# Side chains at the interface of a minibinder and an LprI-like protein

The target was a Sphingomonas protein containing a lysozyme inhibitor LprI-like N-terminal domain, and the sequence used may represent just one domain.

Target sequence: MLILALALTLAGSPDLDRCLNTGEAAQGITPAMAACFGADHKRADGRLNRTYAATMKRLPSARRAALRTSQRAWIKQRDAACPLDQGDGVGTIERLNHPACLTKQTDRRTAWLARYR

Its binding site was largely helical, with hydrophobic side chains bordered by polar groups and loops that offered backbone hydrogen bonds. The binder was an 89-residue minibinder.

Starting binder sequence: MIHLELSRREKEVVRLALEAFRREFRRTGSALEAVFVAAQRALERLEELGKRDALAQVIQVHGRAIVRRSRSDEEAARRVVRMLEELAA

Folding the sequences together gives this model.
């Protein structure tokens, strides 16, 4: 039995999978893999921006200032959840972890915005 | 093949994933299922350690690609084991 929702929040997008299996990234070369995760985050950021604009458009104008404030606070929360530096003993994998963390936080926010009344 | 540098704790995670891979492959003969189980085990341990999960994503994505490109489950298993051993070295 496979429980996708529980186990596979680590399942990437088809674009990330394709990127990681292409060229130098498929060979495990760290900068190429990091670029794949960075591009995946850029796509997640695009999804967030589109969802934010759509949510703003459907809200009554009296409610938009509150959402703008919430979005600014969320950016700070995202950065706090995804620190740039790591402690002692970090390896080059941290170059992948940071953009992957940003992607996960960004997609969680996008889902929240899509449900925001 | 894989050039990632891992911390000591992350190498422990990979060794746990390797054990899970071997166990599942012995049980089922399916390299693909063994990749999923190994990546899932890595994710569980990373979460327990409070670590982020790109390592588990790499194991899953590269492991699946190895399976897809291999002529048999036995060839795939040898190559996935080699990948995991290299990560843990």
């Amino acid at each position: 039995m496979l429980i996708l929702a529980l186990a596979l929040t680590l399942a990437g997008s088809p674009d990330l999978d394709r990127c990681l299996n292409t060229g130098e990234a498929a060979q495990g070369i760290t900068p190429a893999m990091a670029a794949c995760f960075g591009a995946d985050h850029k796509r997640a950021d695009g999804r967030l921006n589109r969802t934010y604009a759509a949510t703003m458009k459907r809200l009554p104008s009296a409610r938009r200032a509150a959402l703008r404030t919430s979005q600014r606070a969320w950016i700070k929360q995202r950065d706090a959840a995804c620190p740039l530096d790591q402690g002692d003993g970090v390896g080059t994998i941290e170059r992948l972890n940071h953009p992957a963390c940003l992607t996960k936080q960004t997609d969680r926010r996008t889902a929240w915005l899509a449900r925001y009344r | 093949m894989i050039h990632l540098e891992l911390s000591r704790r992350e190498k422990e995670v990979v060794r746990l994933a390797l054990e899970a891979f071997r166990r599942e492959f012995r049980r089922t003969g399916s390299a693909l299922e063994a990749v999923f189980v190994a990546a899932q085990r890595a994710l569980e341990r990373l979460e327990e350690l409070g670590k982020r999960d790109a390592l588990a994503q790499v194991i899953q994505v590269h492991g699946r690609a190895i399976v897809r490109r291999s002529r048999s489950d036995e060839e795939a298993a040898r190559r996935v084991v080699r990948m995991l051993e290299e990560l843990a070295a």

Every structure and outcome described here was computed, and none came from a binding experiment. Each mutant was made from, and compared with, the best design so far, called the incumbent.

## 1. L to N at position 4, V to N at position 61

Substituting N for both L4 and V61 was predicted to be severely damaging. L4, in the binder's N-terminal loop, had rested against target M33, I93 and L96, while V61 in helix 3 had met target D17 and L20. The mutant could not be placed reliably. Loss of hydrophobic packing was a plausible cause, though neither substitution could be blamed alone.

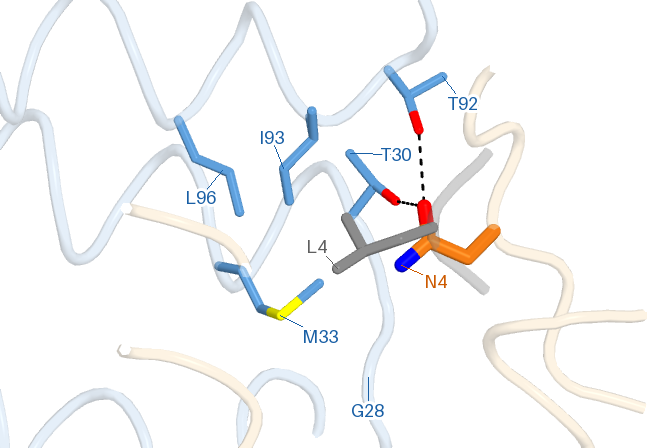
L to N at binder position 4 near target M33, I93 and L96, with the old side chain gray, the new one orange and target residues blue. Here and below, any dashes link polar atoms that lie close in one sampled model; only those that persist from model to model count as bonds in the text.

## 2. H to V at position 62

H to V at position 62 was predicted to be tolerated, leaving the incumbent in place. From helix 3, histidine had hydrogen-bonded to the backbone of target L20 and A25 and touched M33. Valine only grazed target N21, so those bonds apparently contributed little net benefit.

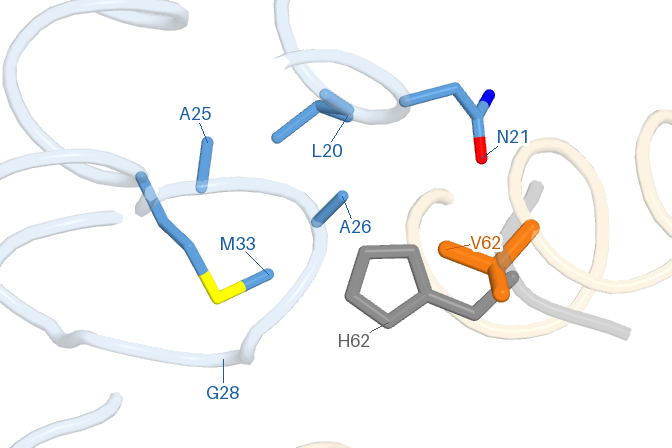
H to V at binder position 62, with target L20, N21, A25 and M33.

## 3. L to E at position 6

The prediction for L to E at position 6 was strongly damaging. This loop leucine had lain against target I93, and with glutamate no dependable binding arrangement emerged. A carboxylate is costly to remove from water, which probably made it a poor neighbour for isoleucine.

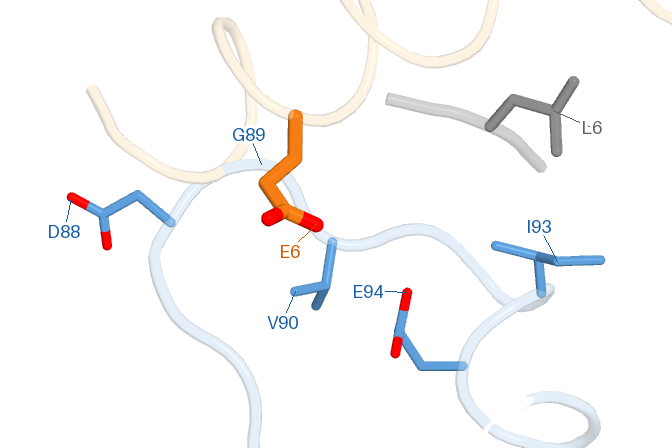
L to E at binder position 6, overlaid on the earlier pose beside target I93 and E94.

## 4. Q to R at position 60

Q to R at position 60 was predicted to be advantageous, and this mutant became the incumbent. Glutamine in helix 3 had leaned on target L10. Arginine kept that contact, hydrogen-bonded to the same residue's backbone and formed a salt bridge with target D17. Its reach and charge seemed to serve both partners, although binder R64 lost its own bridge to that aspartate.

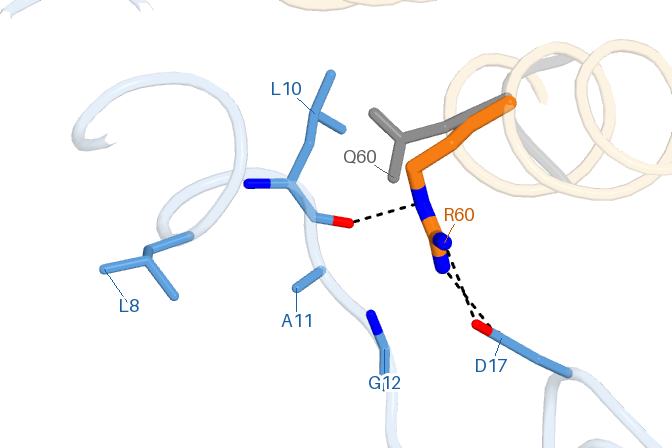
Q to R at binder position 60, with target L10 and D17.

## 5. R to F at position 52

Changing R to F at position 52 was tolerated in the prediction, and the incumbent stayed. The loop arginine had formed a salt bridge with target E94, bonded to the P83 backbone and contacted N97 and C101. Phenylalanine lay against target P83, N97 and C101 without either polar interaction, suggesting that positive charge was dispensable here.

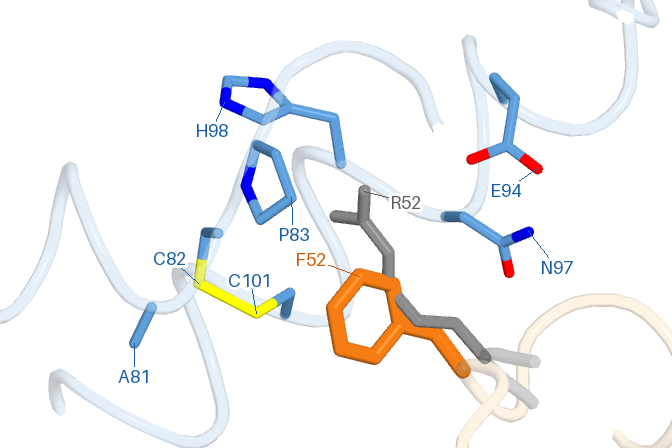
R to F at binder position 52, among target P83, E94, N97 and C101.

## 6. E to D at position 5, D to N at position 53

Together, E to D at position 5 and D to N at position 53 were predicted to be damaging. Both sat in loops. Binder D5 kept backbone bonding with target T92 but lost it with I93, while neutral N53 gave up the salt bridge to target K104. Either loss could have mattered.

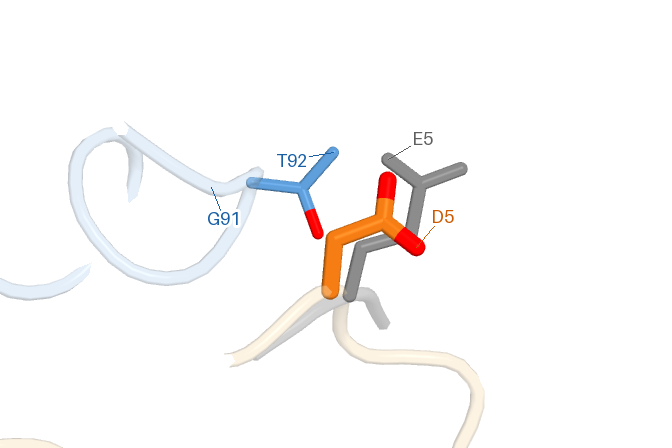
E to D at binder position 5, beside target G91 and T92.

## 7. S to L at position 7

S to L at position 7 came out as damaging in the prediction. The loop serine had scarcely reached target G89, whereas leucine contacted both G89 and V90. However, binder L4, E5 and H62 lost hydrogen bonds to target T30, I93 and A25, respectively. Accommodating leucine may have cost more elsewhere than it gained locally.

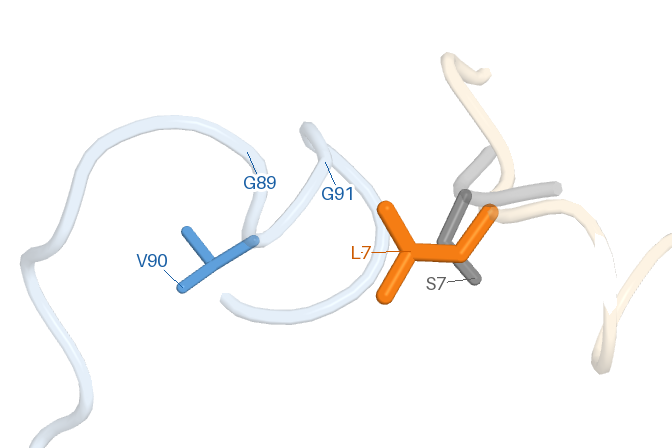
S to L at binder position 7, beside target G89, V90 and G91.

## 8. S to H at position 7

S to H at position 7 was predicted to be tolerated and was not carried forward. Histidine settled against target G89, which serine had only brushed, and hydrogen-bonded to its backbone. The bonds lost with leucine survived, so the fit of a larger residue seemed to matter more than size alone.

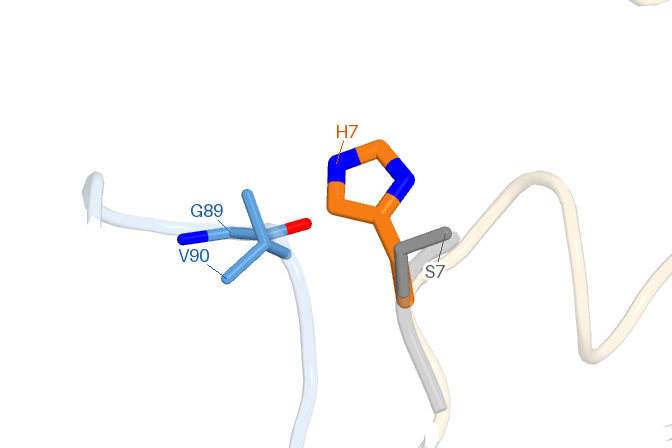
S to H at binder position 7, beside target G89 and V90.

## 9. E to R at position 10

Substituting E to R at position 10 was predicted to be highly damaging. Glutamate in helix 1 had sat near target E94, so reversing its charge might have looked helpful. Yet arginine merely skimmed target N97, the binder shifted, and its H3 and L4 lost hydrogen bonds to target T30. Disturbance of that loop may have outweighed any relief of repulsion.

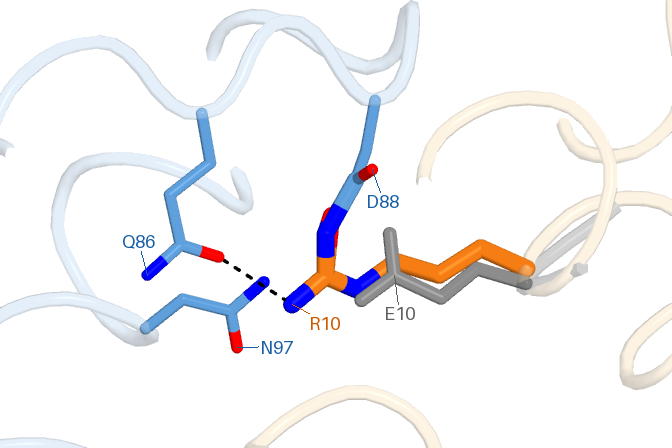
E to R at binder position 10 near target Q86, D88 and N97, with the old binder overlaid on the new pose.

## 10. I to T at position 2, A to L at position 65

The pairing of I to T at position 2 with A to L at position 65 was predicted to be advantageous, and both entered the incumbent. In the N-terminal loop, glancing contacts with target G28, I29 and T30 gave way to backbone hydrogen bonding with T30. In helix 3, leucine packed against target N21, which alanine had hardly reached. Either change could have supplied the gain.

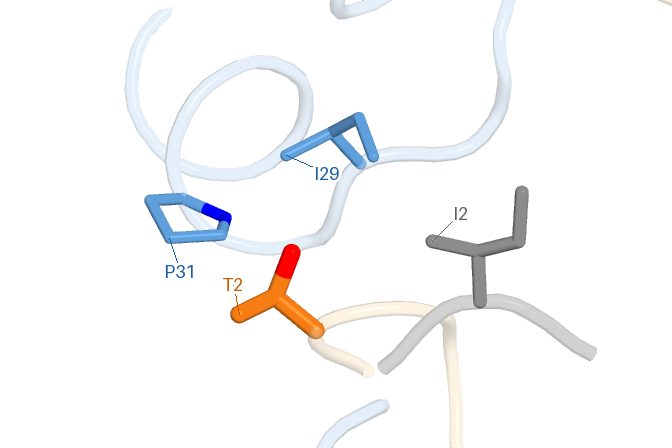
I to T at binder position 2 near target I29 and P31, with the old binder overlaid on the new pose.

## 11. R to G at position 60

R to G at position 60 was predicted to be damaging. Glycine made no persistent target contact, forfeiting arginine's interactions with target L10 and D17. This supported a role for the long, charged side chain, although glycine may also have destabilized helix 3.

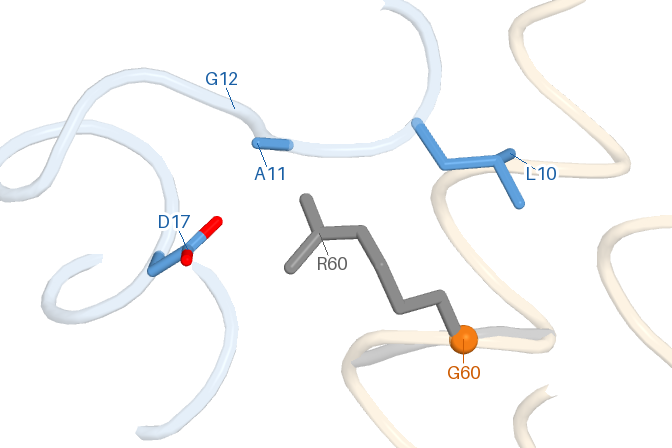
R to G at binder position 60, with target L10 and D17.

## 12. D to W at position 53, H to L at position 62

Combining D to W at position 53 and H to L at position 62 was predicted to be severely damaging. Tryptophan touched target K104 but could not form aspartate's salt bridge. Leucine stayed against target A26 without histidine's bonds to L20 and A25. The earlier tolerance of valine at position 62 cast suspicion on the bulky tryptophan, but did not isolate it.

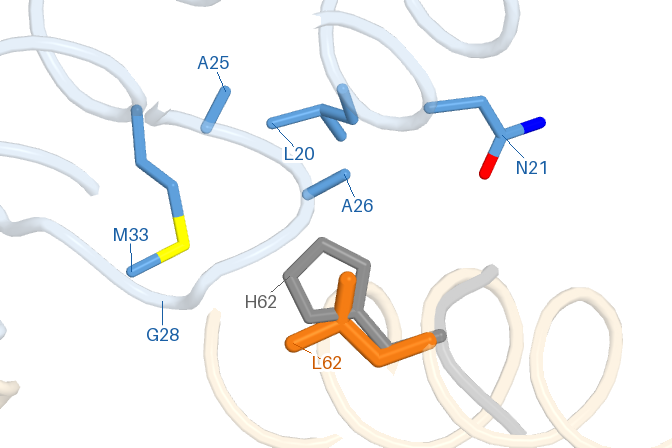
H to L at binder position 62, with target L20, A25 and A26.

## 13. L to E at position 4

For L to E at position 4, the predicted effect was strongly damaging. Leucine had nestled among target T30, M33, I93 and L96. Glutamate hydrogen-bonded to T30 and still met M33, but lost the other two, and binder T2 lost its bonds to target T30. The hydrophobic patch seemed to need a nonpolar partner to hold this loop.

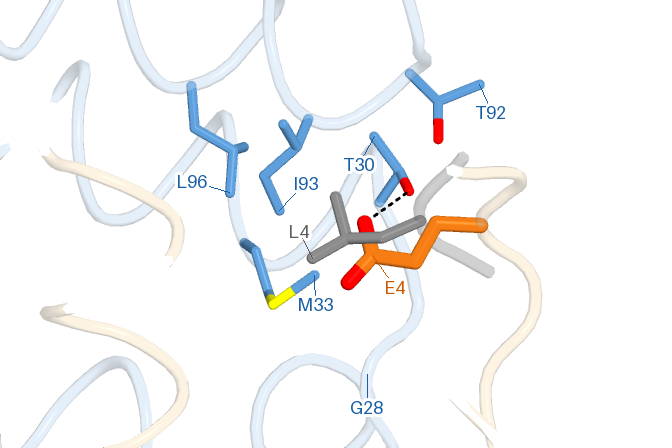
L to E at binder position 4, among target T30, M33, I93 and L96.

## 14. A to W at position 39, A to Y at position 54

A to W at position 39 together with A to Y at position 54 was predicted to be very damaging. Binder A39 in helix 2 had only brushed target L10, while loop residue A54 had fitted against target F37, L96 and N97. No reliable complex was obtained. Tyrosine may have overcrowded that close fit, though tryptophan could also have interfered.

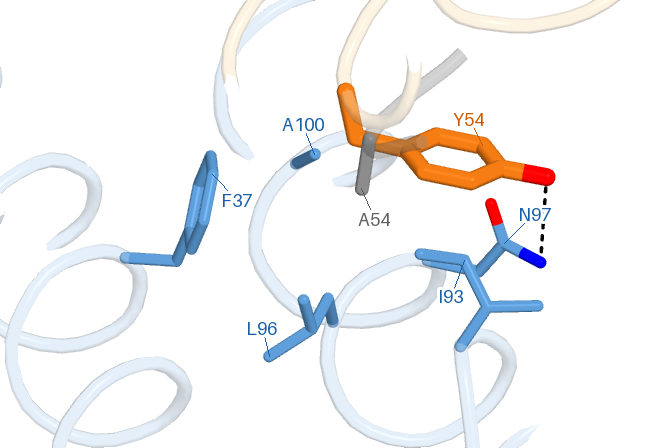
A to Y at binder position 54, among target F37, L96 and N97.

## 15. A to L at position 39

A to L at position 39 was predicted to be tolerated, without displacing the incumbent. Alanine's faint contact with target L10 was exchanged for packing against target L8, and the binder moved. Binder R8 gained backbone bonding with target G89 as T2 lost its bonds to target T30, perhaps an even trade.

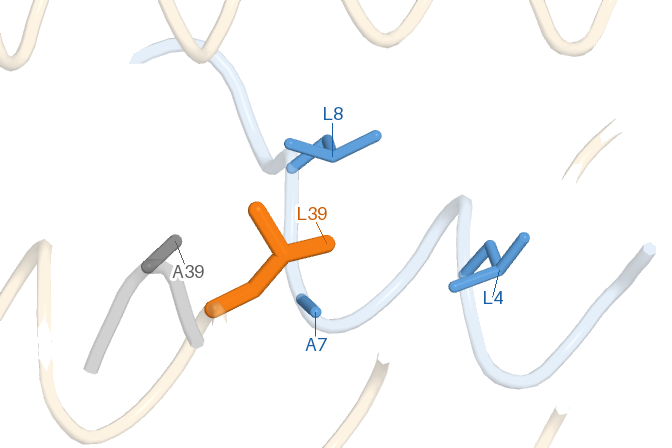
A to L at binder position 39 near target L4, A7 and L8, with the old binder overlaid on the new pose.

## 16. L to R at position 4, Q to S at position 40

The mutant carrying L to R at position 4 and Q to S at position 40 was predicted to be severely damaging. Arginine abandoned leucine's hydrophobic patch and only grazed target T92. In helix 2, serine met target L6, whereas glutamine had lightly touched target L10. The earlier result with glutamate alone made position 4 the likelier cause, without clearing position 40.

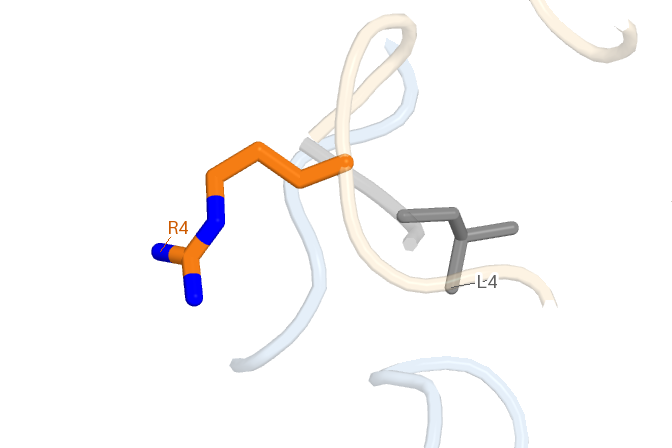
L to R at binder position 4, with the old binder overlaid on the new pose.

## 17. L to K at position 43

Predictions rated L to K at position 43 as tolerated, and the incumbent kept leucine. Both side chains reached from helix 2 to rest on target L10. The hydrocarbon stem of lysine probably stood in for leucine while its charged tip remained in water.

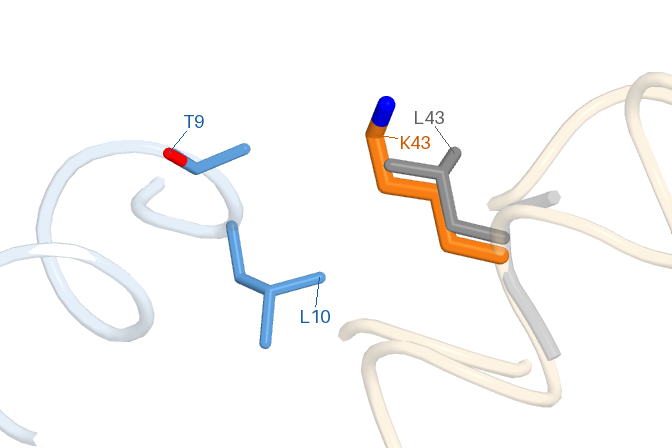
L to K at binder position 43, beside target T9 and L10.

## 18. R to S at position 52

R to S at position 52 was predicted to be advantageous, giving a new incumbent. Serine surrendered arginine's links to target P83 and E94, but hydrogen-bonded to both the backbone and side chain of N97 and lay against A100 and C101. Binder Q57 and V58 gained contact with target F37, although D53 lost its bridge to target K104. Since phenylalanine had brought no gain, a small polar residue may have allowed a closer fit than either large one.

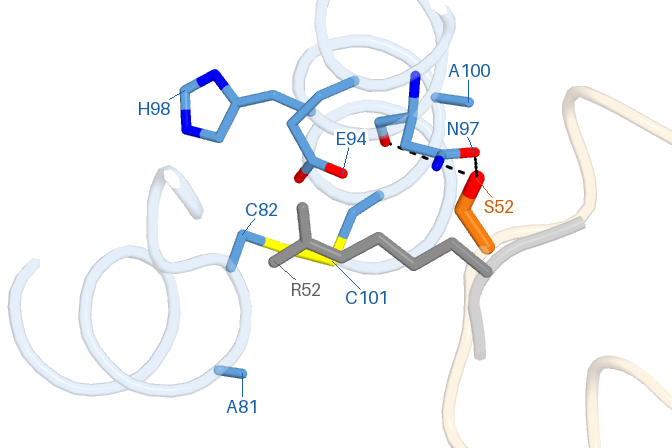
R to S at binder position 52, among target E94, N97, A100 and C101.

## 19. E to P at position 10, L to Q at position 43

Jointly, E to P at position 10 and L to Q at position 43 were predicted to be highly damaging. Proline lost the hydrogen bond that glutamate now made with target N97, and may have distorted helix 1. Glutamine retained target L10 but lost T9. Tolerance of lysine at position 43 pointed tentatively toward proline as the cause.

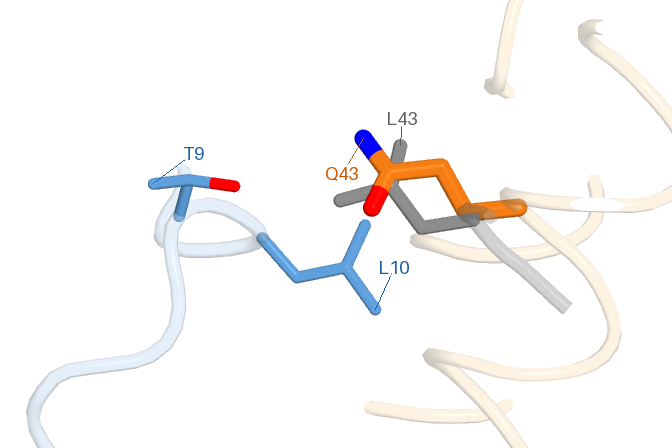
L to Q at binder position 43, beside target T9 and L10.

## What the target wants from a binder

The best design overall was mutant 18, predicted to be far better than the start. It carried I to T at position 2, R to S at position 52, Q to R at position 60 and A to L at position 65.

Final binder sequence: MTHLELSRREKEVVRLALEAFRREFRRTGSALEAVFVAAQRALERLEELGKSDALAQVIRVHGRLIVRRSRSDEEAARRVVRMLEELAA

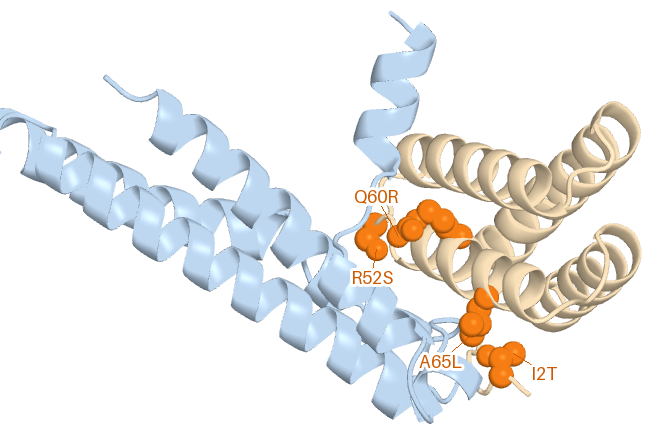
The final complex, with the target pale blue, the binder pale orange and side chains that differ from the start as orange spheres.

The predictions favored an N-terminal binder loop with leucine at position 4 against target M33, I93 and L96, leucine at position 6 against target I93, and backbone bonds to target T30, T92 and I93. They also favored small, polar serine at position 52 beside target N97 and long, positive arginine at position 60 spanning target L10 and D17. Binder T2 and L65 were favored as a pair. Binder A54, V58 and V61 supplied nonpolar contacts across target F37, M33 and L20, though none was tested alone.

Binder positions 39, 43 and 62 each accepted an alternative. The predictions argued against charge at position 4, glutamate at 6, leucine at 7, glycine at 60 and replacing E10 with arginine. Less certainly, because they came in pairs, they disfavored proline at 10 and large aromatics at 53 and 54. An added contact appeared worthwhile only when it cost little elsewhere in the interface.